# Antibody substitutions at the E9imm peptide interface

The target was the E9imm peptide from Alphaproteobacteria: MAVEKNKELAISLINELRSGCCPDERQEEIASILDKLLPDSNYWDYLIDHVPELSAEEVVERAFDSKPIIL

The starting antibody Fv, with each chain numbered sequentially, was: VH: EVQLVESGGGVVQPGGSLRLSCVASGFTFSSYSFNWVRQAPGKGLEWVAFVNYDGSRKYYAESVRGRFTISRDDSKNTVFLQMDSLRPEDTAIYYCAKDLPSYGGGSYRSRFDHWGQGTLVTVSS VL: QSALTQPASVSGSPGQSITISCTGTSSKIIRLDYVSWYRQHPGEAPKAIIFDVSKRPSGISNRFSGSKFGNTASLTISGLQAEDEADYYCAAPSLLYTALFGGGTKVTVL

Structure prediction before any mutation:
Amino acid sequence: MAVEKNKELAISLINELRSGCCPDERQEEIASILDKLLPDSNYWDYLIDHVPELSAEEVVERAFDSKPIIL
Amino acid sequence: EVQLVESGGGVVQPGGSLRLSCVASGFTFSSYSFNWVRQAPGKGLEWVAFVNYDGSRKYYAESVRGRFTISRDDSKNTVFLQMDSLRPEDTAIYYCAKDLPSYGGGSYRSRFDHWGQGTLVTVSS
Amino acid sequence: QSALTQPASVSGSPGQSITISCTGTSSKIIRLDYVSWYRQHPGEAPKAIIFDVSKRPSGISNRFSGSKFGNTASLTISGLQAEDEADYYCAAPSLLYTALFGGGTKVTVL
């Protein structure tokens, strides 16, 4: 399993997405890739719902280190 | 009371430029993100642009990307929209909207909790 | 063609309940968990009535409620009153950093 390659790709894609310069079609492509790369389906919350803003590295680390909450 | 007051609208020829201003009061300006949303005559709402609470993130609808620039000046409690290369299809009322949740939340959720009255932009030859 | 589809109009009699749908197209990534709803009376600015599917801002009547199932969000207005006659828009993040509005629904109170 190429986990380190997936982390590096996810970081790069998050940085590209945050640039504000992506055409909408590219943004859709990036979101689709991230949905598949990141094991935590809640990565959106790390990405958009944190103050101060998490770095791309911090988002990816949390998405790979998170554990399901068992109710 | 939260208030947002837009100004700077007017009539301009295609290819021209305008700068809109949105002066805010009644809340801590630096804690919030802001949007511009427009409404063409007789049409629906269209999101235009976003600037986050510290100005580090700016995003645009594809229809205006490269022509419009959003900015903020926290010392004046003001959000701006610089509109260049204007087209007839940019004709609309332009609203400034406060975005929740820069308070305790992230940079973007499209929650337009307070709106100004709007300023009319007309692009015609 | 908006990527969020709303019916063009909905009508009801005073005291009835009505529901307005907001459906995402399958060709767009739309974050309906963050859907919001806005009311606009003629000649006025929009006003927020629902955030995050179902949360009412302060001062909004509990006659307004929201829900989501699958790719469709819904706004329900119970106890319909004359002042509810307005245009209603849903909105949601489409991608990480873009937002979309629905095409709007004109509510008529009969």

All structures and binding effects below were computed and would need confirming by experiment.

## The heavy CDR-H3 loop

Trial 1 made the substitution heavy S107->T, where serine grazed target I48. Per the model, binding moved neither up nor down appreciably. Threonine packed against target D49 without evident benefit, and the starting design remained the running best.

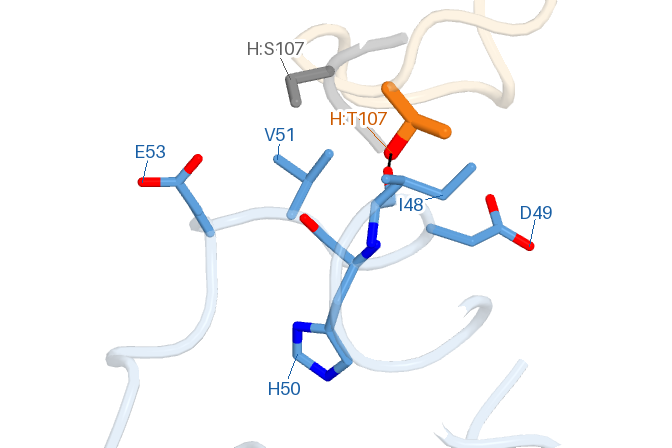
Heavy S107->T near target I48, D49, H50 and V51, with the old side chain gray, the new one orange and target residues blue. Only one of the repeated predictions is pictured each time, with dashes for its possible hydrogen bonds; the description keeps to bonds found in a majority of the models.

Trial 2 combined heavy G104->D and R109->K. Glycine had skimmed target D49, with which arginine formed a salt bridge. The pair was predicted to enhance affinity and was carried forward. Heavy D104 lightly touched target H50 and V51, heavy K109 brushed target I48 and D49, and light Y97 gained a hydrogen bond to the target I48 backbone. That bond may have helped, but neither substitution could be credited alone.

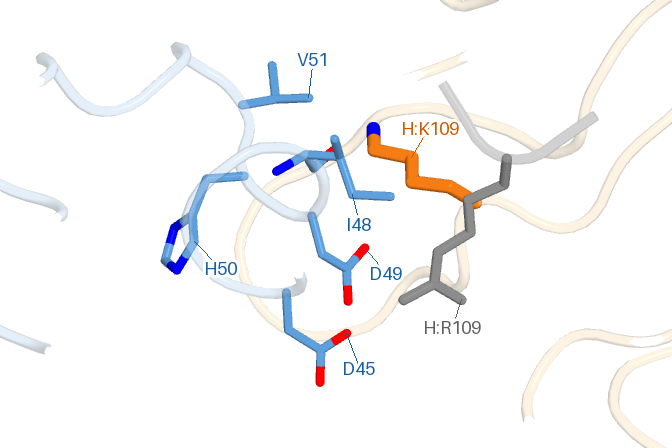
Heavy R109->K near target D45, I48 and D49.

## The light CDR-L1 and CDR-L3 loops

Trial 3 introduced light L95->V, where leucine rested against target Q27. The computed verdict was improvement, and valine was kept. It contacted target L17, Q27, E28 and A31, suggesting that a compact, branched side chain fitted this helical surface better. Elsewhere, heavy Y53 gained a hydrogen bond to the target E53 backbone.

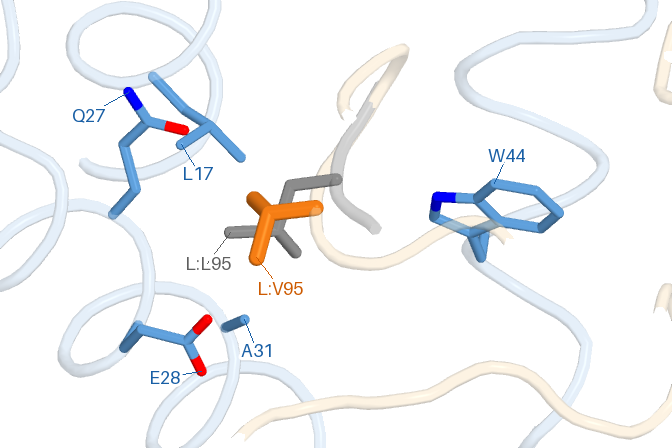
Light L95->V near target L17, Q27, E28 and A31.

Trial 4 tested light I29->V. Isoleucine lay against target E28 and A31, with a backbone hydrogen bond to the former. Modelled binding fell far below the running best. Valine kept that bond but packed against target A31 and S32, while heavy Y59 lost contact with target G20. These modest shifts did not explain so large a loss.

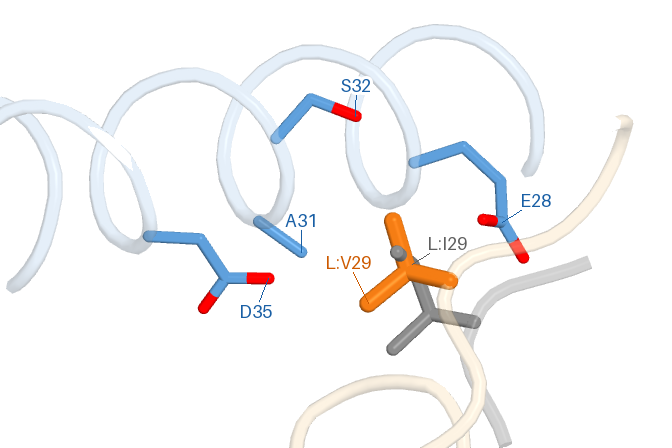
Light I29->V near target E28, A31 and S32.

Trial 5 made light S94->G, where serine had slight contact with target E28 and W44. The substitution was predicted to be roughly affinity-neutral and was not kept. Glycine still grazed target W44, and the serine hydroxyl had probably contributed little.

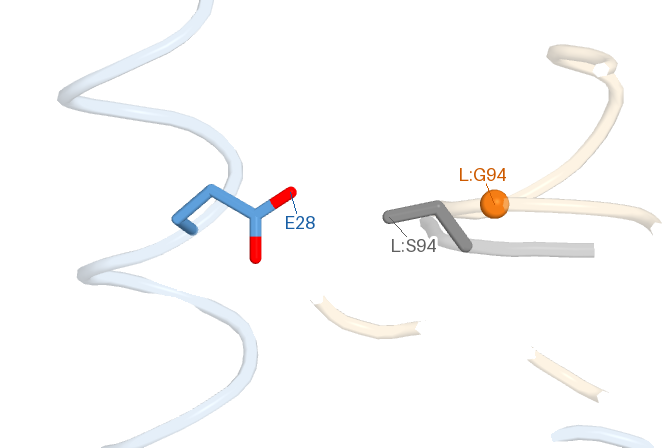
Light S94->G near target E28.

## Aromatic and polar positions on both chains

Trial 6 paired heavy Y108->W with light K28->Y. The old tyrosine leaned on target V51, and the lysine brushed target E28. The computed verdict was impairment. Heavy W108 held no steady contact, while light Y28 only skimmed target E28. Lost packing or the removal of a positive charge near an acidic residue could have been responsible.

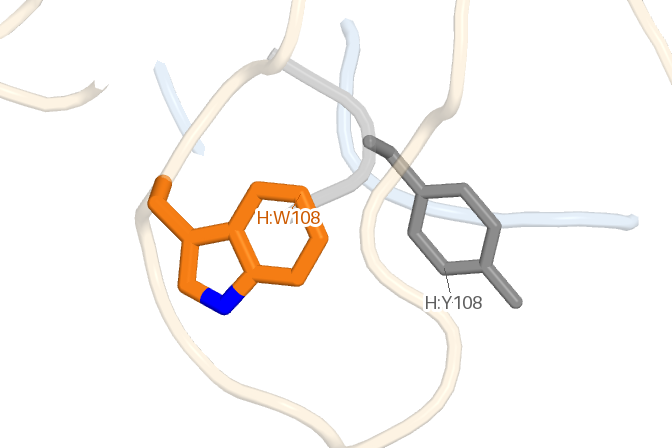
Heavy Y108->W, with the old binder laid onto the new pose and no target residue close enough to draw.

Trial 7 tested heavy R57->S. Arginine formed a salt bridge with target E53 and, despite their like charges, lay against target R18 and hydrogen-bonded to its backbone. Per the model, binding moved sharply downward. The complex could not be placed reliably, but serine was presumably too short to replace these contacts, and it lacked the charge.

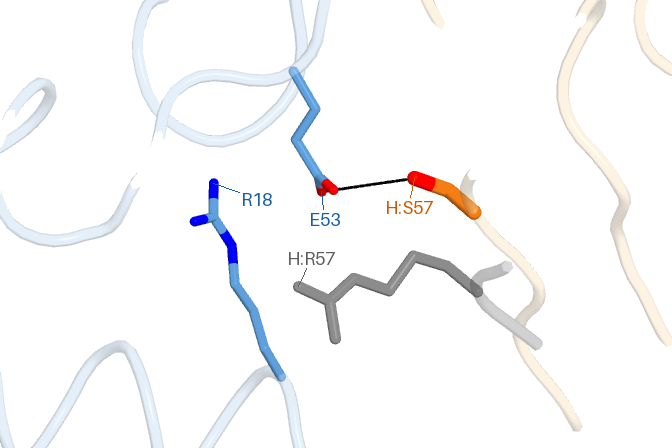
Heavy R57->S near target R18 and E53.

Trial 8 made light T98->D, where threonine just reached target Q27. The substitution was predicted to enhance affinity and joined the running best. Aspartate touched the same residue just as lightly, but light Y34 gained packing against target D45 and light Y97 hydrogen-bonded to target E53. Although heavy Y59 lost its bond to the target R18 backbone, the gains suggested an indirect benefit.

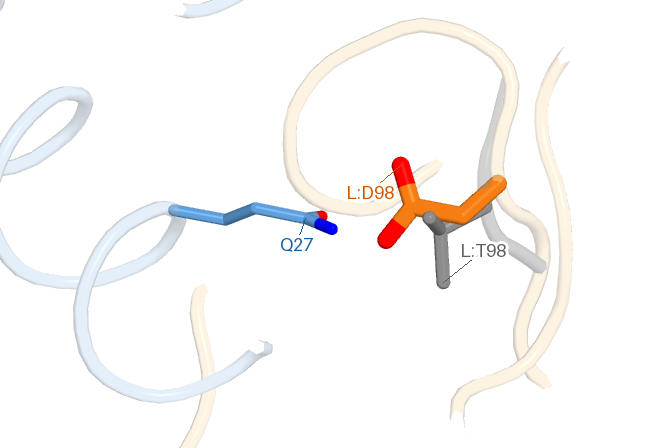
Light T98->D near target Q27.

## Loop positions across the combining site

Trial 9 combined heavy L100->A with light I29->V and S94->G. Heavy L100 had no stable target contact, light I29 packed against target E28 and A31, and light S94 grazed target E28. The computed verdict was improvement, and all three were retained.

Heavy A100 remained out of contact, light V29 kept the packing and backbone bond to target E28, and light G94 brushed target W44. Neighbouring light V95 gained a backbone hydrogen bond to target W44, perhaps allowed by glycine's flexibility. Tried singly on an earlier design, light V29 had been very harmful and light G94 neutral, so context apparently mattered, and no single substitution could take the credit.

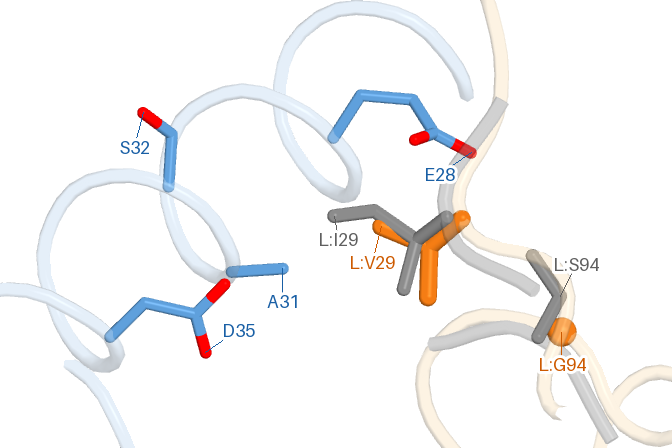
Light I29->V and S94->G with target E28, A31, S32 and D35.

Trial 10 paired heavy Y59->H and G106->S. Tyrosine bonded to the target L17 backbone and contacted target G20 and Q27, whereas glycine had no steady partner. Modelled binding stayed about level, leaving the running best unchanged. Histidine bonded to the target R18 backbone and packed against target R18 and G20, plausibly an even exchange. Serine made no lasting contact.

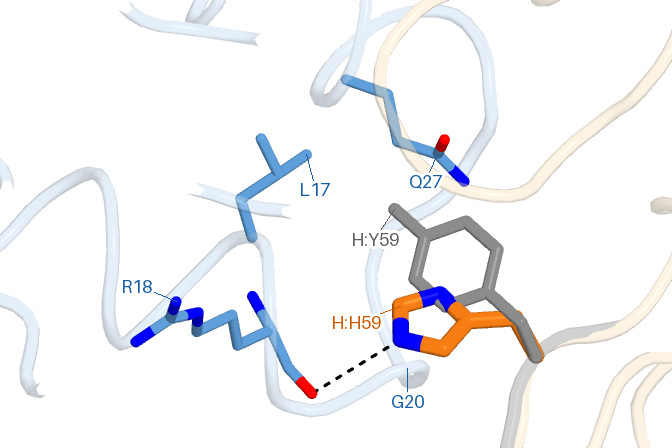
Heavy Y59->H near target L17, R18, G20 and Q27.

Trial 11 made heavy S107->T, heavy K109->R and light V95->L. Serine had no steady contact, but lysine by now packed against target W44 and I48 and formed salt bridges with target D45 and D49. Valine contacted target L17, Q27, E28 and A31, with a backbone bond to target W44. The variant was predicted to reduce affinity greatly. Threonine grazed target D49, arginine kept only the bridge to that residue, and leucine retained only target Q27 and E28. Both larger side chains seemed to fit less well, though their effects were not separated.

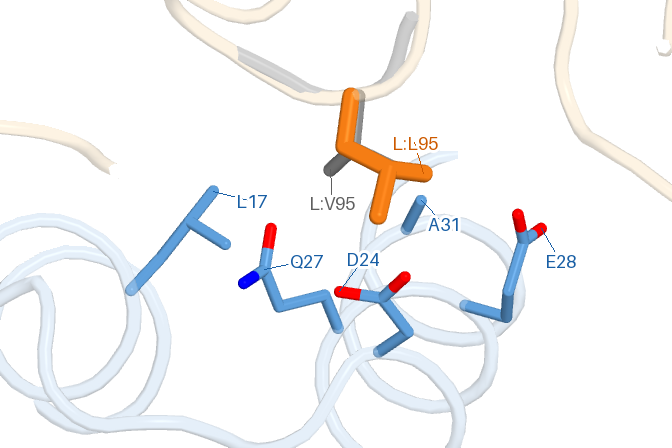
Light V95->L near target L17, Q27, E28 and A31.

## The surface around target L17, R18 and E53

Trial 12 combined heavy Y53->L, heavy R57->G and light K28->L. Tyrosine touched target V51 and bonded to the target E53 backbone, arginine engaged target R18 and E53, and lysine lay against target E28. The computed verdict was severe impairment. None of the replacements held a steady contact, and light V29 also lost hold of target E28. The combined losses probably accounted for the result.

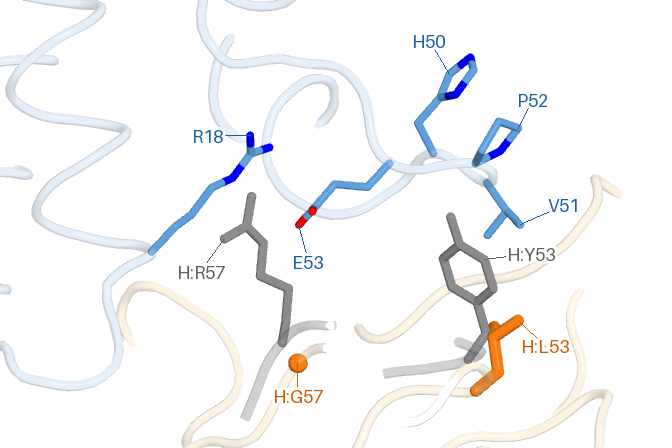
Heavy Y53->L and R57->G near target R18, V51, P52 and E53.

Trial 13 tested light L96->V. Leucine packed against target L17, R18 and L47, with a backbone hydrogen bond to target W44. Per the model, binding moved downward from the running best. Valine preserved the bond but packed only against target L17, suggesting that it was too short to span this patch.

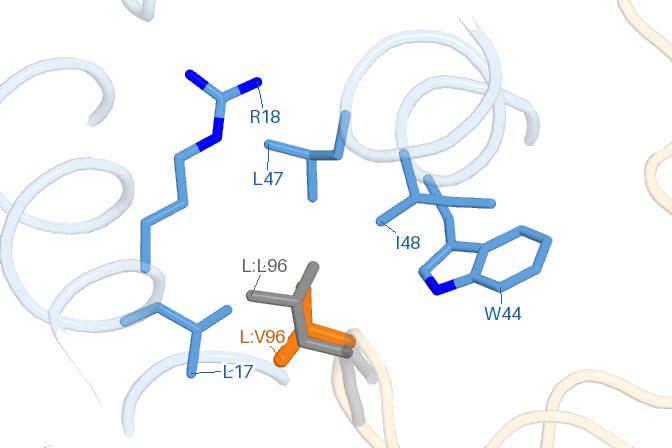
Light L96->V near target L17, R18, W44 and L47.

Trial 14 made light L96->R, replacing the same leucine against target L17, R18 and L47. The substitution was predicted to be strongly affinity-reducing. Arginine contacted and hydrogen-bonded to target L17 and Q27, but the target W44 bond and L47 packing disappeared, and heavy Y59 and R65 lost bonds to the target backbone. A long, charged side chain in this largely nonpolar patch probably displaced the interface, outweighing new contacts elsewhere.

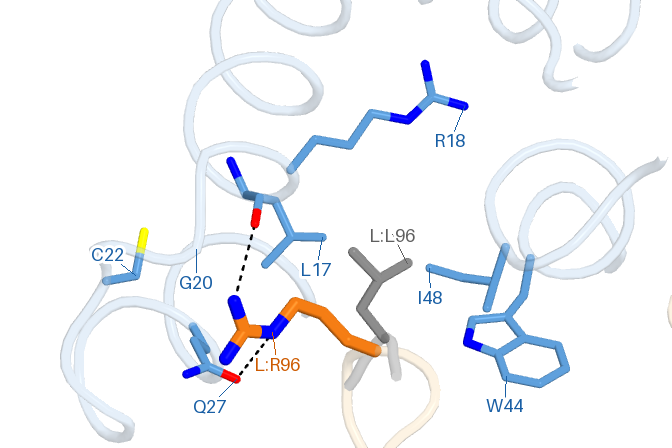
Light L96->R near target L17, R18, Q27 and W44.

Trial 15 combined heavy R57->K, heavy S107->V and light Y34->D. Arginine engaged target R18 and E53, serine had no stable partner, and tyrosine rested on target W44 while hydrogen-bonding to target D45. The computed verdict was severe impairment. No dependable arrangement of the complex emerged. Aspartate may have been repelled by target D45, or lysine may have replaced arginine poorly, but neither cause was isolated.

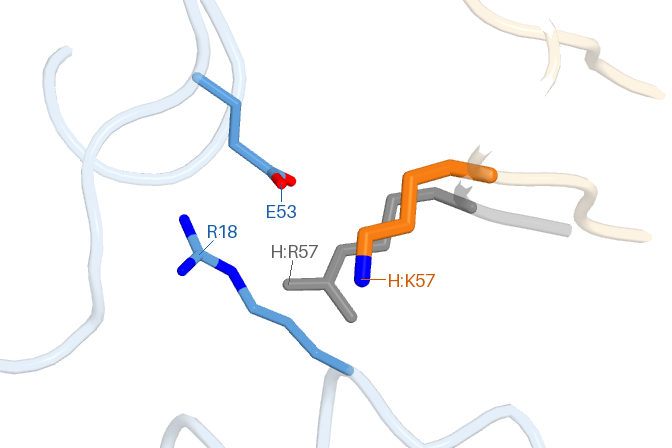
Heavy R57->K near target R18 and E53.

## The whole interface

The overall best came from trial 9 and was predicted to bind far better than the start, with a confidently modelled interface. It carried heavy L100->A, G104->D and R109->K, together with light I29->V, S94->G, L95->V and T98->D.

Its sequence was: VH: EVQLVESGGGVVQPGGSLRLSCVASGFTFSSYSFNWVRQAPGKGLEWVAFVNYDGSRKYYAESVRGRFTISRDDSKNTVFLQMDSLRPEDTAIYYCAKDAPSYDGGSYKSRFDHWGQGTLVTVSS VL: QSALTQPASVSGSPGQSITISCTGTSSKVIRLDYVSWYRQHPGEAPKAIIFDVSKRPSGISNRFSGSKFGNTASLTISGLQAEDEADYYCAAPGVLYDALFGGGTKVTVL

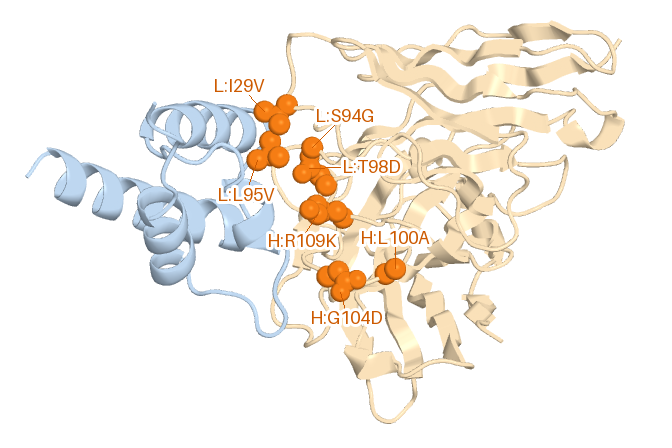
The final complex, with the target pale blue, the binder pale orange and side chains that differ from the start as orange spheres.

The predictions favored closely fitted nonpolar side chains around target L17: compact valine at light 95 and the longer leucine at light 96. They also favored positive charges facing acidic residues, with heavy R57 at target E53, heavy K109 at target D45 and D49, and the unvaried heavy R65 at target D24. Tyrosines at heavy 53 and light 34 and 97 supplied both packing and hydrogen bonds, while aspartate was preferred at light 98, probably for indirect reasons.

The predictions argued against shortening heavy R57, putting valine or arginine at light 96, and pairing heavy W108 with light Y28. Light V29 was favored only alongside the other substitutions of the best design.